# Tracing a minibinder's interface with a DUF4154 protein

A phenylalanine presents its aromatic ring from a loop of the target, a DUF4154 domain-containing protein from Sphingomonadaceae. The site also includes hydrophobic helix surfaces and several lysines and arginines.

Target sequence: MAPLKSDRLWRRWLRRTVALLATSGLAFAAPAAAPLPLEQAIKASYITKFAPFVDWPVTAFASSASPFMICLTGRDAYGAVLEEVARGQKVRGRAMQIRRVGDAAPPGGCHILVLGTAPSDTILGQVAGQPVLTVADKGAGVDGSMIRFVRQAGRVRFEIDNGAARAAHLTISSKLLGLAVAVNK

Starting minibinder, 71 residues: MVKEAVKYLNNILEYYFEKVKKKGMSLKELKKELKKHYPDAIKEAVMIFIKLEEEEEKKKKKKKKKKKKKK

This is the structural model for those sequences.
């Protein structure tokens, strides 16, 4: 039932785009439904799904009731998408909260730091050694993040720098490492 | 558009989580069905999310068994 429902909703979404192309092929090389919002939704969903497979030291949390903090820095680090994906979700019994931060490193208030475009050149240095999982798109002007999204053959995949994660006292499960297209040990 | 994309992806995930978890659909069957209905970007993401969800469920079951044994 749901594949038919999802298929119809997905086809309806695509048909709105394709309908612009139905006119005699004049539509110009119409943008074949650039699924940028879908790609952002996939990346945001990966970020929330990675969290159960990474172990933070207990000292990274102020209490057993403290939220799990996902921080955003740089221009448009998919904040609206992350808020929508994380709405009502928990990880290890902790509510997920999204927090925008500026050019300064959050002082112990982040478990994941998502870097958008044009982040501060110093932000990775400011969180170095802290148990903060850093996530960015590969080639977004920041080369030192622990998880990097890559696009391969129209698919969203990711690379993991496990050495950097261990240096930050994070343990990434072998199950997550096995899904990455490249792992730096 | 962003909100609609998130809902679309979540609906697909909920459906296939239930099929795999409650109806016993294998990962091989899942891959075939996704290939029939969805573009490669969706297929790849759904396969990864379901693999991660299965691993998380296995960890929860192991913890429950250990608690029962110790009691």
């Amino acid at each position: 039932m749901a594949p038919l429902k999802s298929d119809r909703l997905w086809r309806r979404w695509l048909r709105r785009t394709v309908a612009l192309l139905a006119t005699s092929g004049l539509a110009f090389a119409a943008p074949a439904a650039a699924p940028l919002p879908l790609e952002q939704a996939i990346k945001a969903s990966y970020i929330t799904k990675f969290a159960p497979f990474v172990d933070w030291p207990v000292t990274a949390f102020a209490s057993s009731a403290s939220p799990f903090m996902i921080c955003l820095t740089g221009r448009d680090a998919y904040g609206a998408v992350l808020e929508e994906v994380a709405r009502g979700q928990k990880v290890r019994g902790r509510a997920m909260q999204i927090r925008r931060v500026g050019d300064a490193a959050p002082p112990g208030g982040c478990h994941i730091l998502v870097l958008g475009t044009a982040p501060s050149d110093t932000i990775l240095g400011q969180v170095a050694g802290q148990p903060v999982l850093t996530v960015a798109d590969k080639g977004a002007g920041v080369d030192g993040s622990m998880i990097r999204f890559v696009r391969q053959a129209g698919r969203v995949r990711f690379e993991i720098d496990n050495g950097a994660a261990r240096a930050a006292h994070l343990t990434i499960s072998s199950k997550l490492l096995g899904l990455a297209v490249a792992v730096n040990k | 558009m962003v909100k609609e994309a998130v809902k679309y992806l979540n609906n697909i995930l909920e459906y296939y989580f239930e099929k795999v978890k409650k109806k016993g659909m294998s990962l091989k069957e899942l891959k075939k069905e996704l290939k029939k209905h969805y573009p490669d970007a969706i297929k790849e993401a759904v396969m990864i999310f379901i693999k991660l969800e299965e691993e998380e469920e296995k960890k929860k079951k192991k913890k429950k068994k250990k608690k029962k044994k110790k009691k």

The binder's helix 3 reaches that phenylalanine, target F53, while helix 1 lies against target P37, V81 and their neighbors. None of these binders has been made or assayed, so structures and outcomes alike are computed.

Each variant modifies the current lead, initially the starting design. Residues belong to the binder unless marked as the target's.

## Y15->E

Y15, in helix 1, has no steady target contact. What does glutamate do here?

Prediction: Predicted affinity decreases sharply, and no reliable pose emerges. Interface contacts do not explain this; the tyrosine may support the binder's own fold.

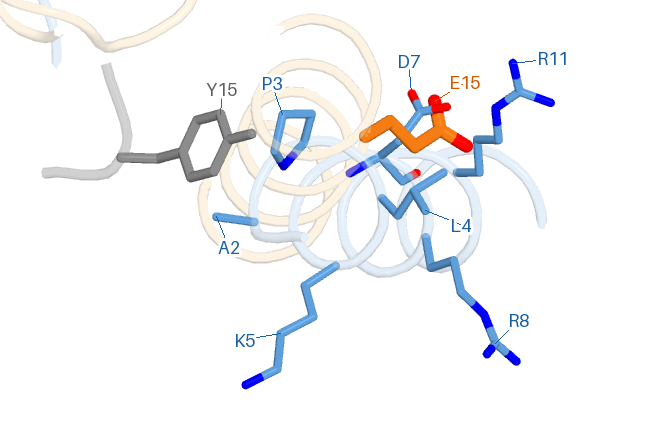
Y15->E overlaid on the earlier pose, with the old side chain gray, the new one orange, and target residues including L4, R8 and R11 blue. The close-ups each come from a single predicted structure, whose polar contacts are dashed; only those that persist from model to model count as bonds in the text.

## K3->E + N11->Q + P39->S

In helix 1, K3 rests against target E84, while N11 and the loop residue P39 lack lasting target contacts. How do the replacements fare?

Prediction: The set is computed to be unfavorable, leaving the pose uncertain. E3 might repel target E84, though its effect is not isolated.

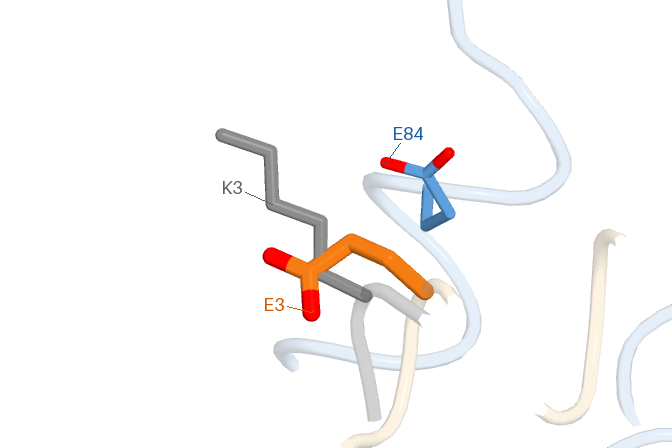
K3->E beside target E84.

## K3->Y + F49->E + E53->L

K3 touches target E84. In helix 3, F49 lies against target S45, Y46 and K49, and E53 forms a salt bridge with that lysine. What happens when all three change?

Prediction: A large decrease in predicted affinity follows, with no dependable pose. Charging a packed position and removing a salt bridge could both contribute.

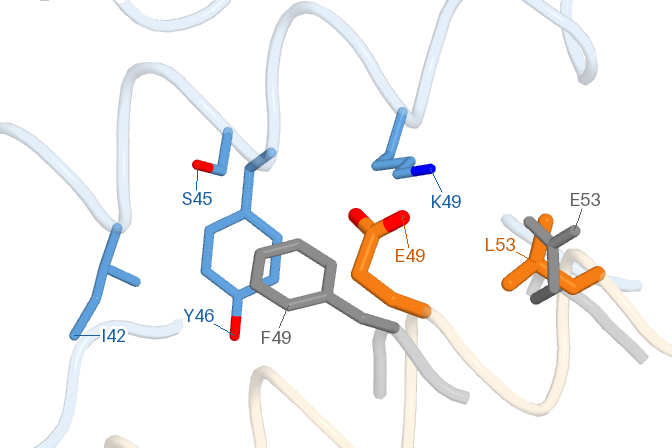
F49->E + E53->L overlaid near target I42, S45, Y46 and K49.

## E55->Q

E55, in helix 3, meets target F53 and K175. Does its charge matter?

Prediction: Glutamine is computed to be strongly unfavorable, and the binder cannot be placed confidently. The side chains are similar in size, so lost attraction to target K175 is a likely cause.

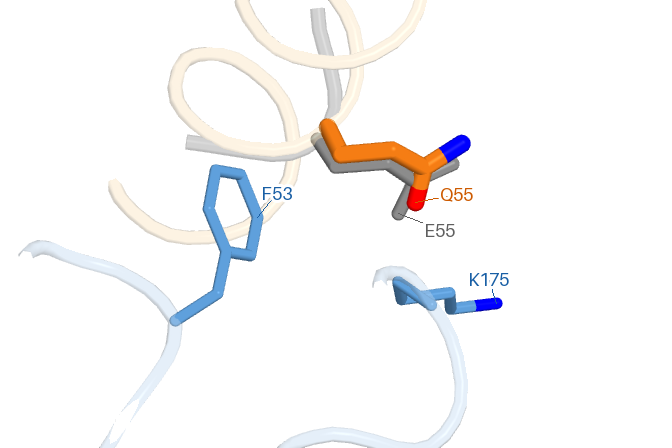
E55->Q with target F53 and K175.

## M1->Y

M1, in the N-terminal loop, leans on target P37. How does an aromatic ring compare?

Prediction: Predicted affinity decreases. The binder shifts and Y1 only grazes target P37, suggesting that flexible methionine fits this spot better.

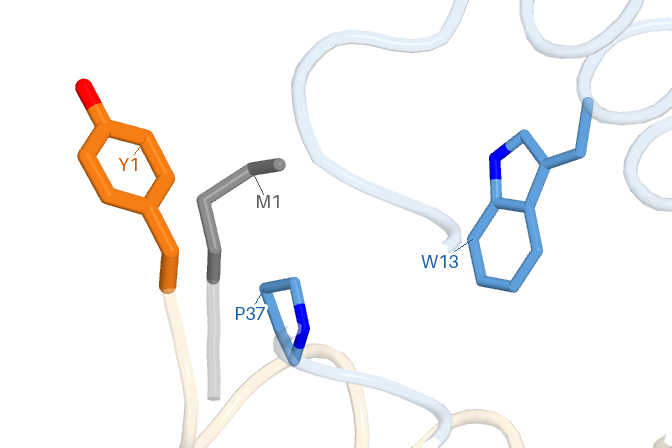
M1->Y near target W13 and P37.

## Y15->F + E55->R + E56->D

Y15 has no regular target partner. E55 touches target F53 and K175, and its neighbor E56 touches target P52 and F53. What does this combination do?

Prediction: It is computed to be highly unfavorable, with the pose unresolved. Repulsion between R55 and target K175 would agree with the E55->Q result, but the other mutations may share responsibility.

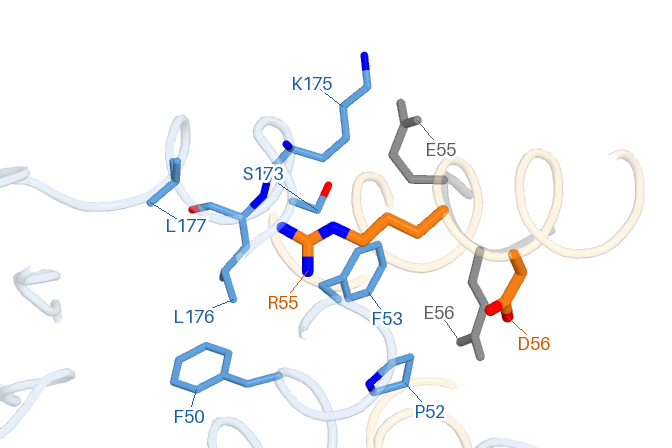
E55->R + E56->D overlaid near target P52, F53 and K175.

## V2->L + Y8->F + N11->H

Of these helix 1 residues, only V2 has a steady partner, target V81. How does the binder respond?

Prediction: Predicted affinity decreases steeply, and no trustworthy pose results. Leucine could crowd the valine's space, although the cause cannot be assigned to one mutation.

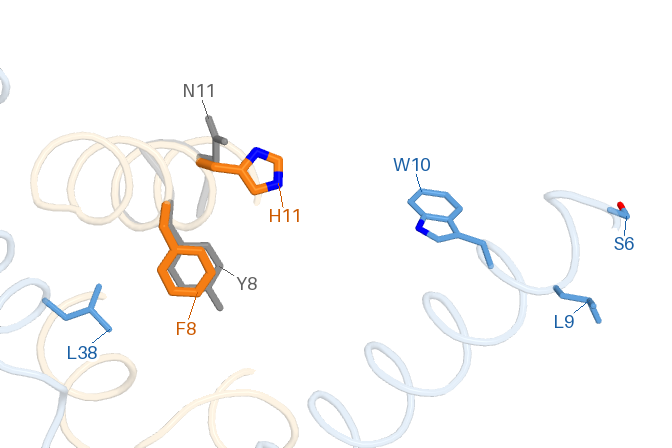
Y8->F + N11->H with target S6, L9, W10 and L38.

## L9->V + E44->A + L52->E

L9, in helix 1, contacts target A41 and I42. In helix 3, E44 touches target R155 and forms a salt bridge with target R157, while L52 meets target F53 and L179. What follows from replacing them?

Prediction: The variant is computed to be very unfavorable and lacks a reliable pose. Reduced packing, a lost charge pair and an acid among hydrophobic groups are all possible causes.

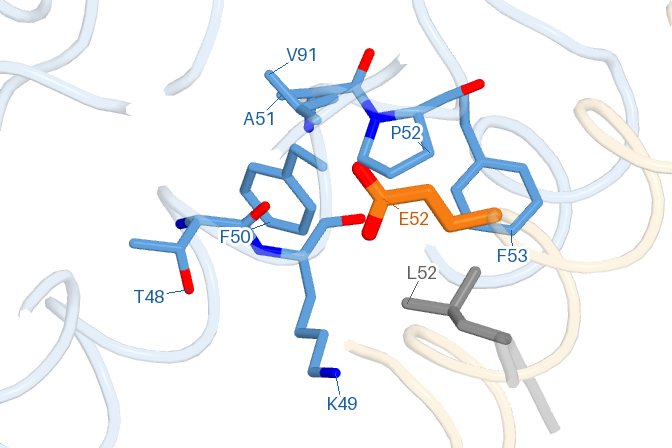
L52->E overlaid near target K49, P52 and F53.

## V2->I + Y8->S + Y38->M

V2 sits against target V81; neither Y8 nor the loop residue Y38 consistently touches the target. What is the effect of changing them together?

Prediction: Predicted affinity decreases greatly, and the binder's placement is uncertain. The contacts offer little explanation, though the tyrosines might stabilize the fold.

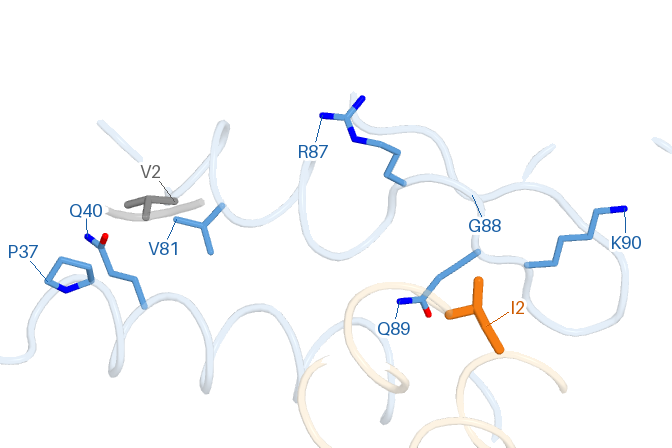
V2->I overlaid near target P37, Q40 and V81.

## A5->R

A5, in helix 1, nestles against target P37 and L38. How does a long, charged side chain fare?

Prediction: Arginine is computed to be unfavorable. In a shifted pose, R5 keeps target P37 but loses target L38, perhaps because its bulk prevents a close approach.

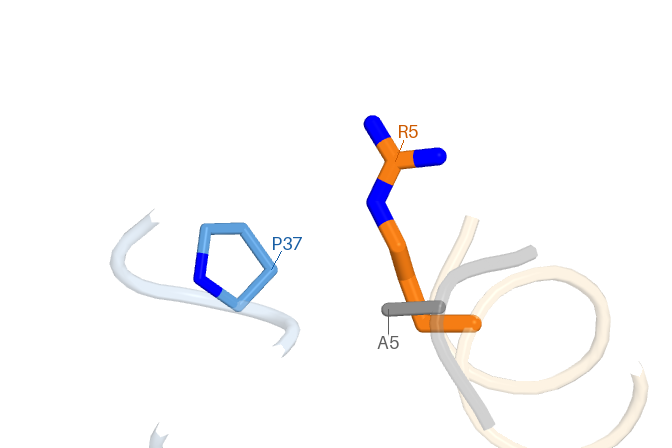
A5->R beside target P37, with the old binder overlaid on the new pose.

## E44->D

E44 lies along target R155 and pairs its charge with target R157. What does shortening this acid do?

Prediction: Predicted affinity increases greatly, and this variant becomes the current lead. The binder moves, with D44 forming a salt bridge to target R155 and resting against target R157. The shorter acid may fit these arginines more closely while preserving charge attraction.

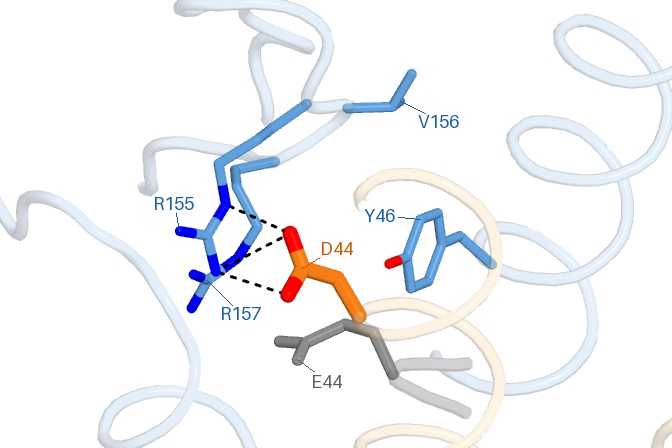
E44->D with target Y46, R155, V156 and R157.

## F49->L

F49 presses against target S45, Y46 and K49. How does leucine compare with the ring?

Prediction: The mutation is computed to be favorable and joins D44 in the current lead. L49 keeps the same partners, although the pose adjusts and D44 loses its salt bridge to target R155. A smaller hydrophobic group probably sits more comfortably against this target helix.

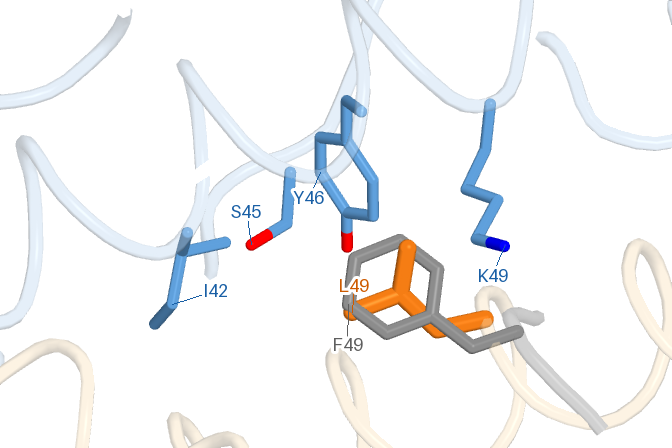
F49->L with target I42, S45, Y46 and K49.

## L52->K

L52 now contacts target K49, F53 and L179. What happens with lysine in its place?

Prediction: Predicted affinity decreases sharply, with no dependable pose. Lysine likely brings charge into a hydrophobic contact, near the positive target K49. The earlier variant containing L52->E also fits a preference for a nonpolar residue.

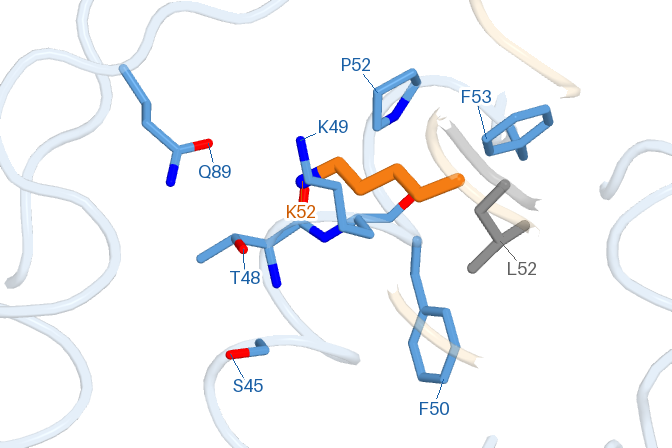
L52->K overlaid near target K49, P52 and F53.

## V2->T + L13->D + K61->N

V2 touches target V81, whereas L13 in helix 1 and K61 in helix 3 have no steady target partners. How do these polar replacements fare?

Prediction: Together they are computed to be strongly unfavorable, and the pose is unresolved. T2 might weaken hydrophobic packing, or D13 might destabilize the fold.

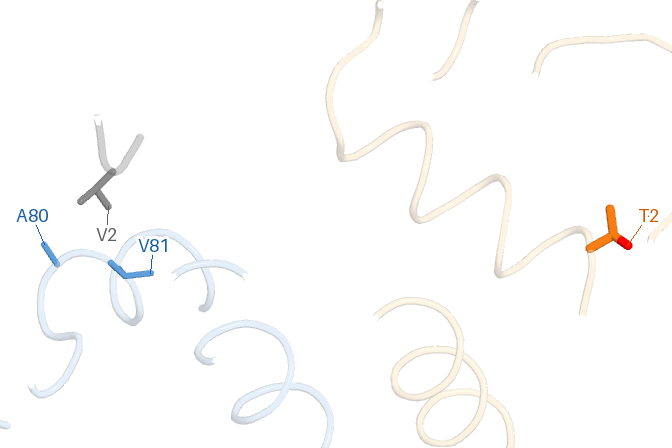
V2->T overlaid near target A80 and V81.

## K23->E + A41->M + K59->M

K23, in helix 1, makes no lasting target contact. In helix 3, A41 only brushes target A34, I42, G154 and R155, while K59 hydrogen-bonds to the backbone of target P52 and lies near the positive target R92. What do these mutations do?

Prediction: Predicted affinity increases, and all three enter the current lead. M41 lies against target E39, I42 and V156, M59 meets target F53, and E23 has no steady partner. As the binder shifts, V2 gains target A80, K3 regains target E84, and D40 loses its packing against target R155. Fuller packing and less charge repulsion may both help, but no mutation can be credited alone.

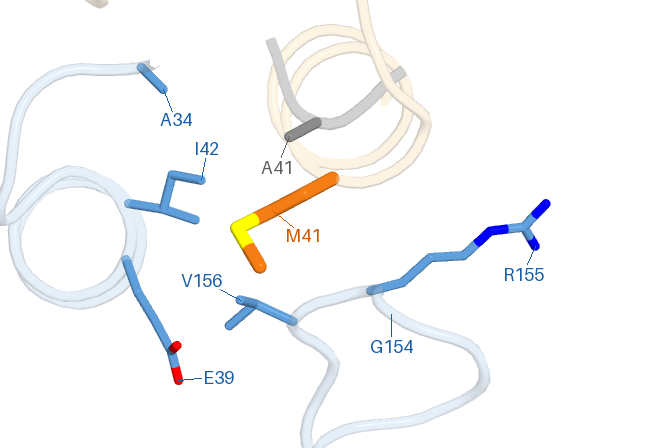
A41->M with target residues including E39, I42 and V156.

## Y16->H

Y16, in helix 1, does not consistently touch the target. Does histidine make a difference?

Prediction: The swap is computed to be unfavorable. The pose moves, yet H16 also lacks a steady partner, so its contacts leave the result unexplained.

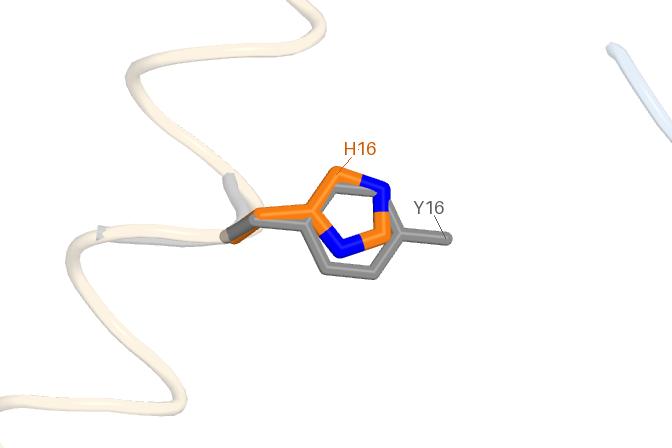
Y16->H with the old binder overlaid on the new pose and no target residue close enough to draw.

## K3->H + A5->N + I50->T

K3 contacts target E84 and A5 contacts target P37, while I50, in helix 3, has no regular target partner. What comes of replacing them?

Prediction: A large decrease in predicted affinity results. None of the new residues holds a target contact, and in the shifted pose V2 loses target A80 and V81 while V6 loses target E84. Helix 1 appears to loosen, possibly in part because position 5 has little room, as A5->R also suggests.

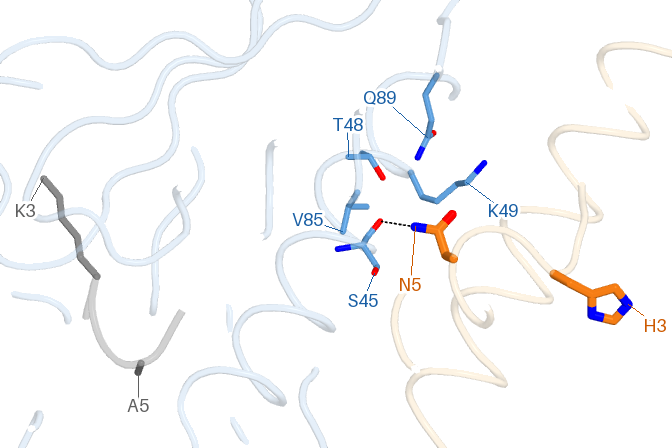
A5->N + K3->H near target K49, V85 and Q89, with the old binder overlaid on the new pose.

## What this target wants from a binder

The best design overall carries K23->E + A41->M + E44->D + F49->L + K59->M. Its predicted affinity is much higher than the starting design's, and its interface is modelled with confidence.

Final sequence: MVKEAVKYLNNILEYYFEKVKKEGMSLKELKKELKKHYPDMIKDAVMILIKLEEEEEKMKKKKKKKKKKKK

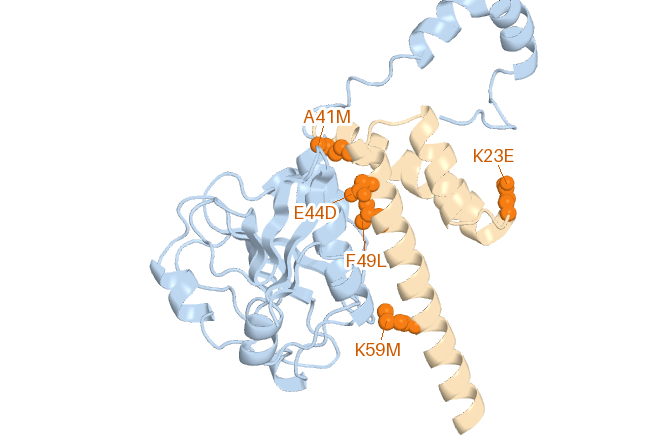
The final complex, with the target pale blue, the binder pale orange and side chains that differ from the start as orange spheres.

The predictions favor a hydrophobic face on helix 3, with L49 against target Y46 and L52 against target F53 and L179. M41 near target I42 and M59 on target F53 extend that face, though they are supported only as a set with E23.

They also favor acids facing the target's positive residues. In the final model, D44 pairs with target R157, E55 with target K175, and E53 and E56 with target K49. Single mutations support a short acid at 44 and a negative charge at 55.

On helix 1, the favored design keeps nonpolar V2, A5, V6 and L9 against the surface formed by target P37, I42, V81 and V85. The predictions argue against bulk at position 5, charge at 52 and loss of the acid at 55. They also favor retaining M1, Y15 and Y16, which shows that a residue without a steady target contact in the final model is not necessarily free to change.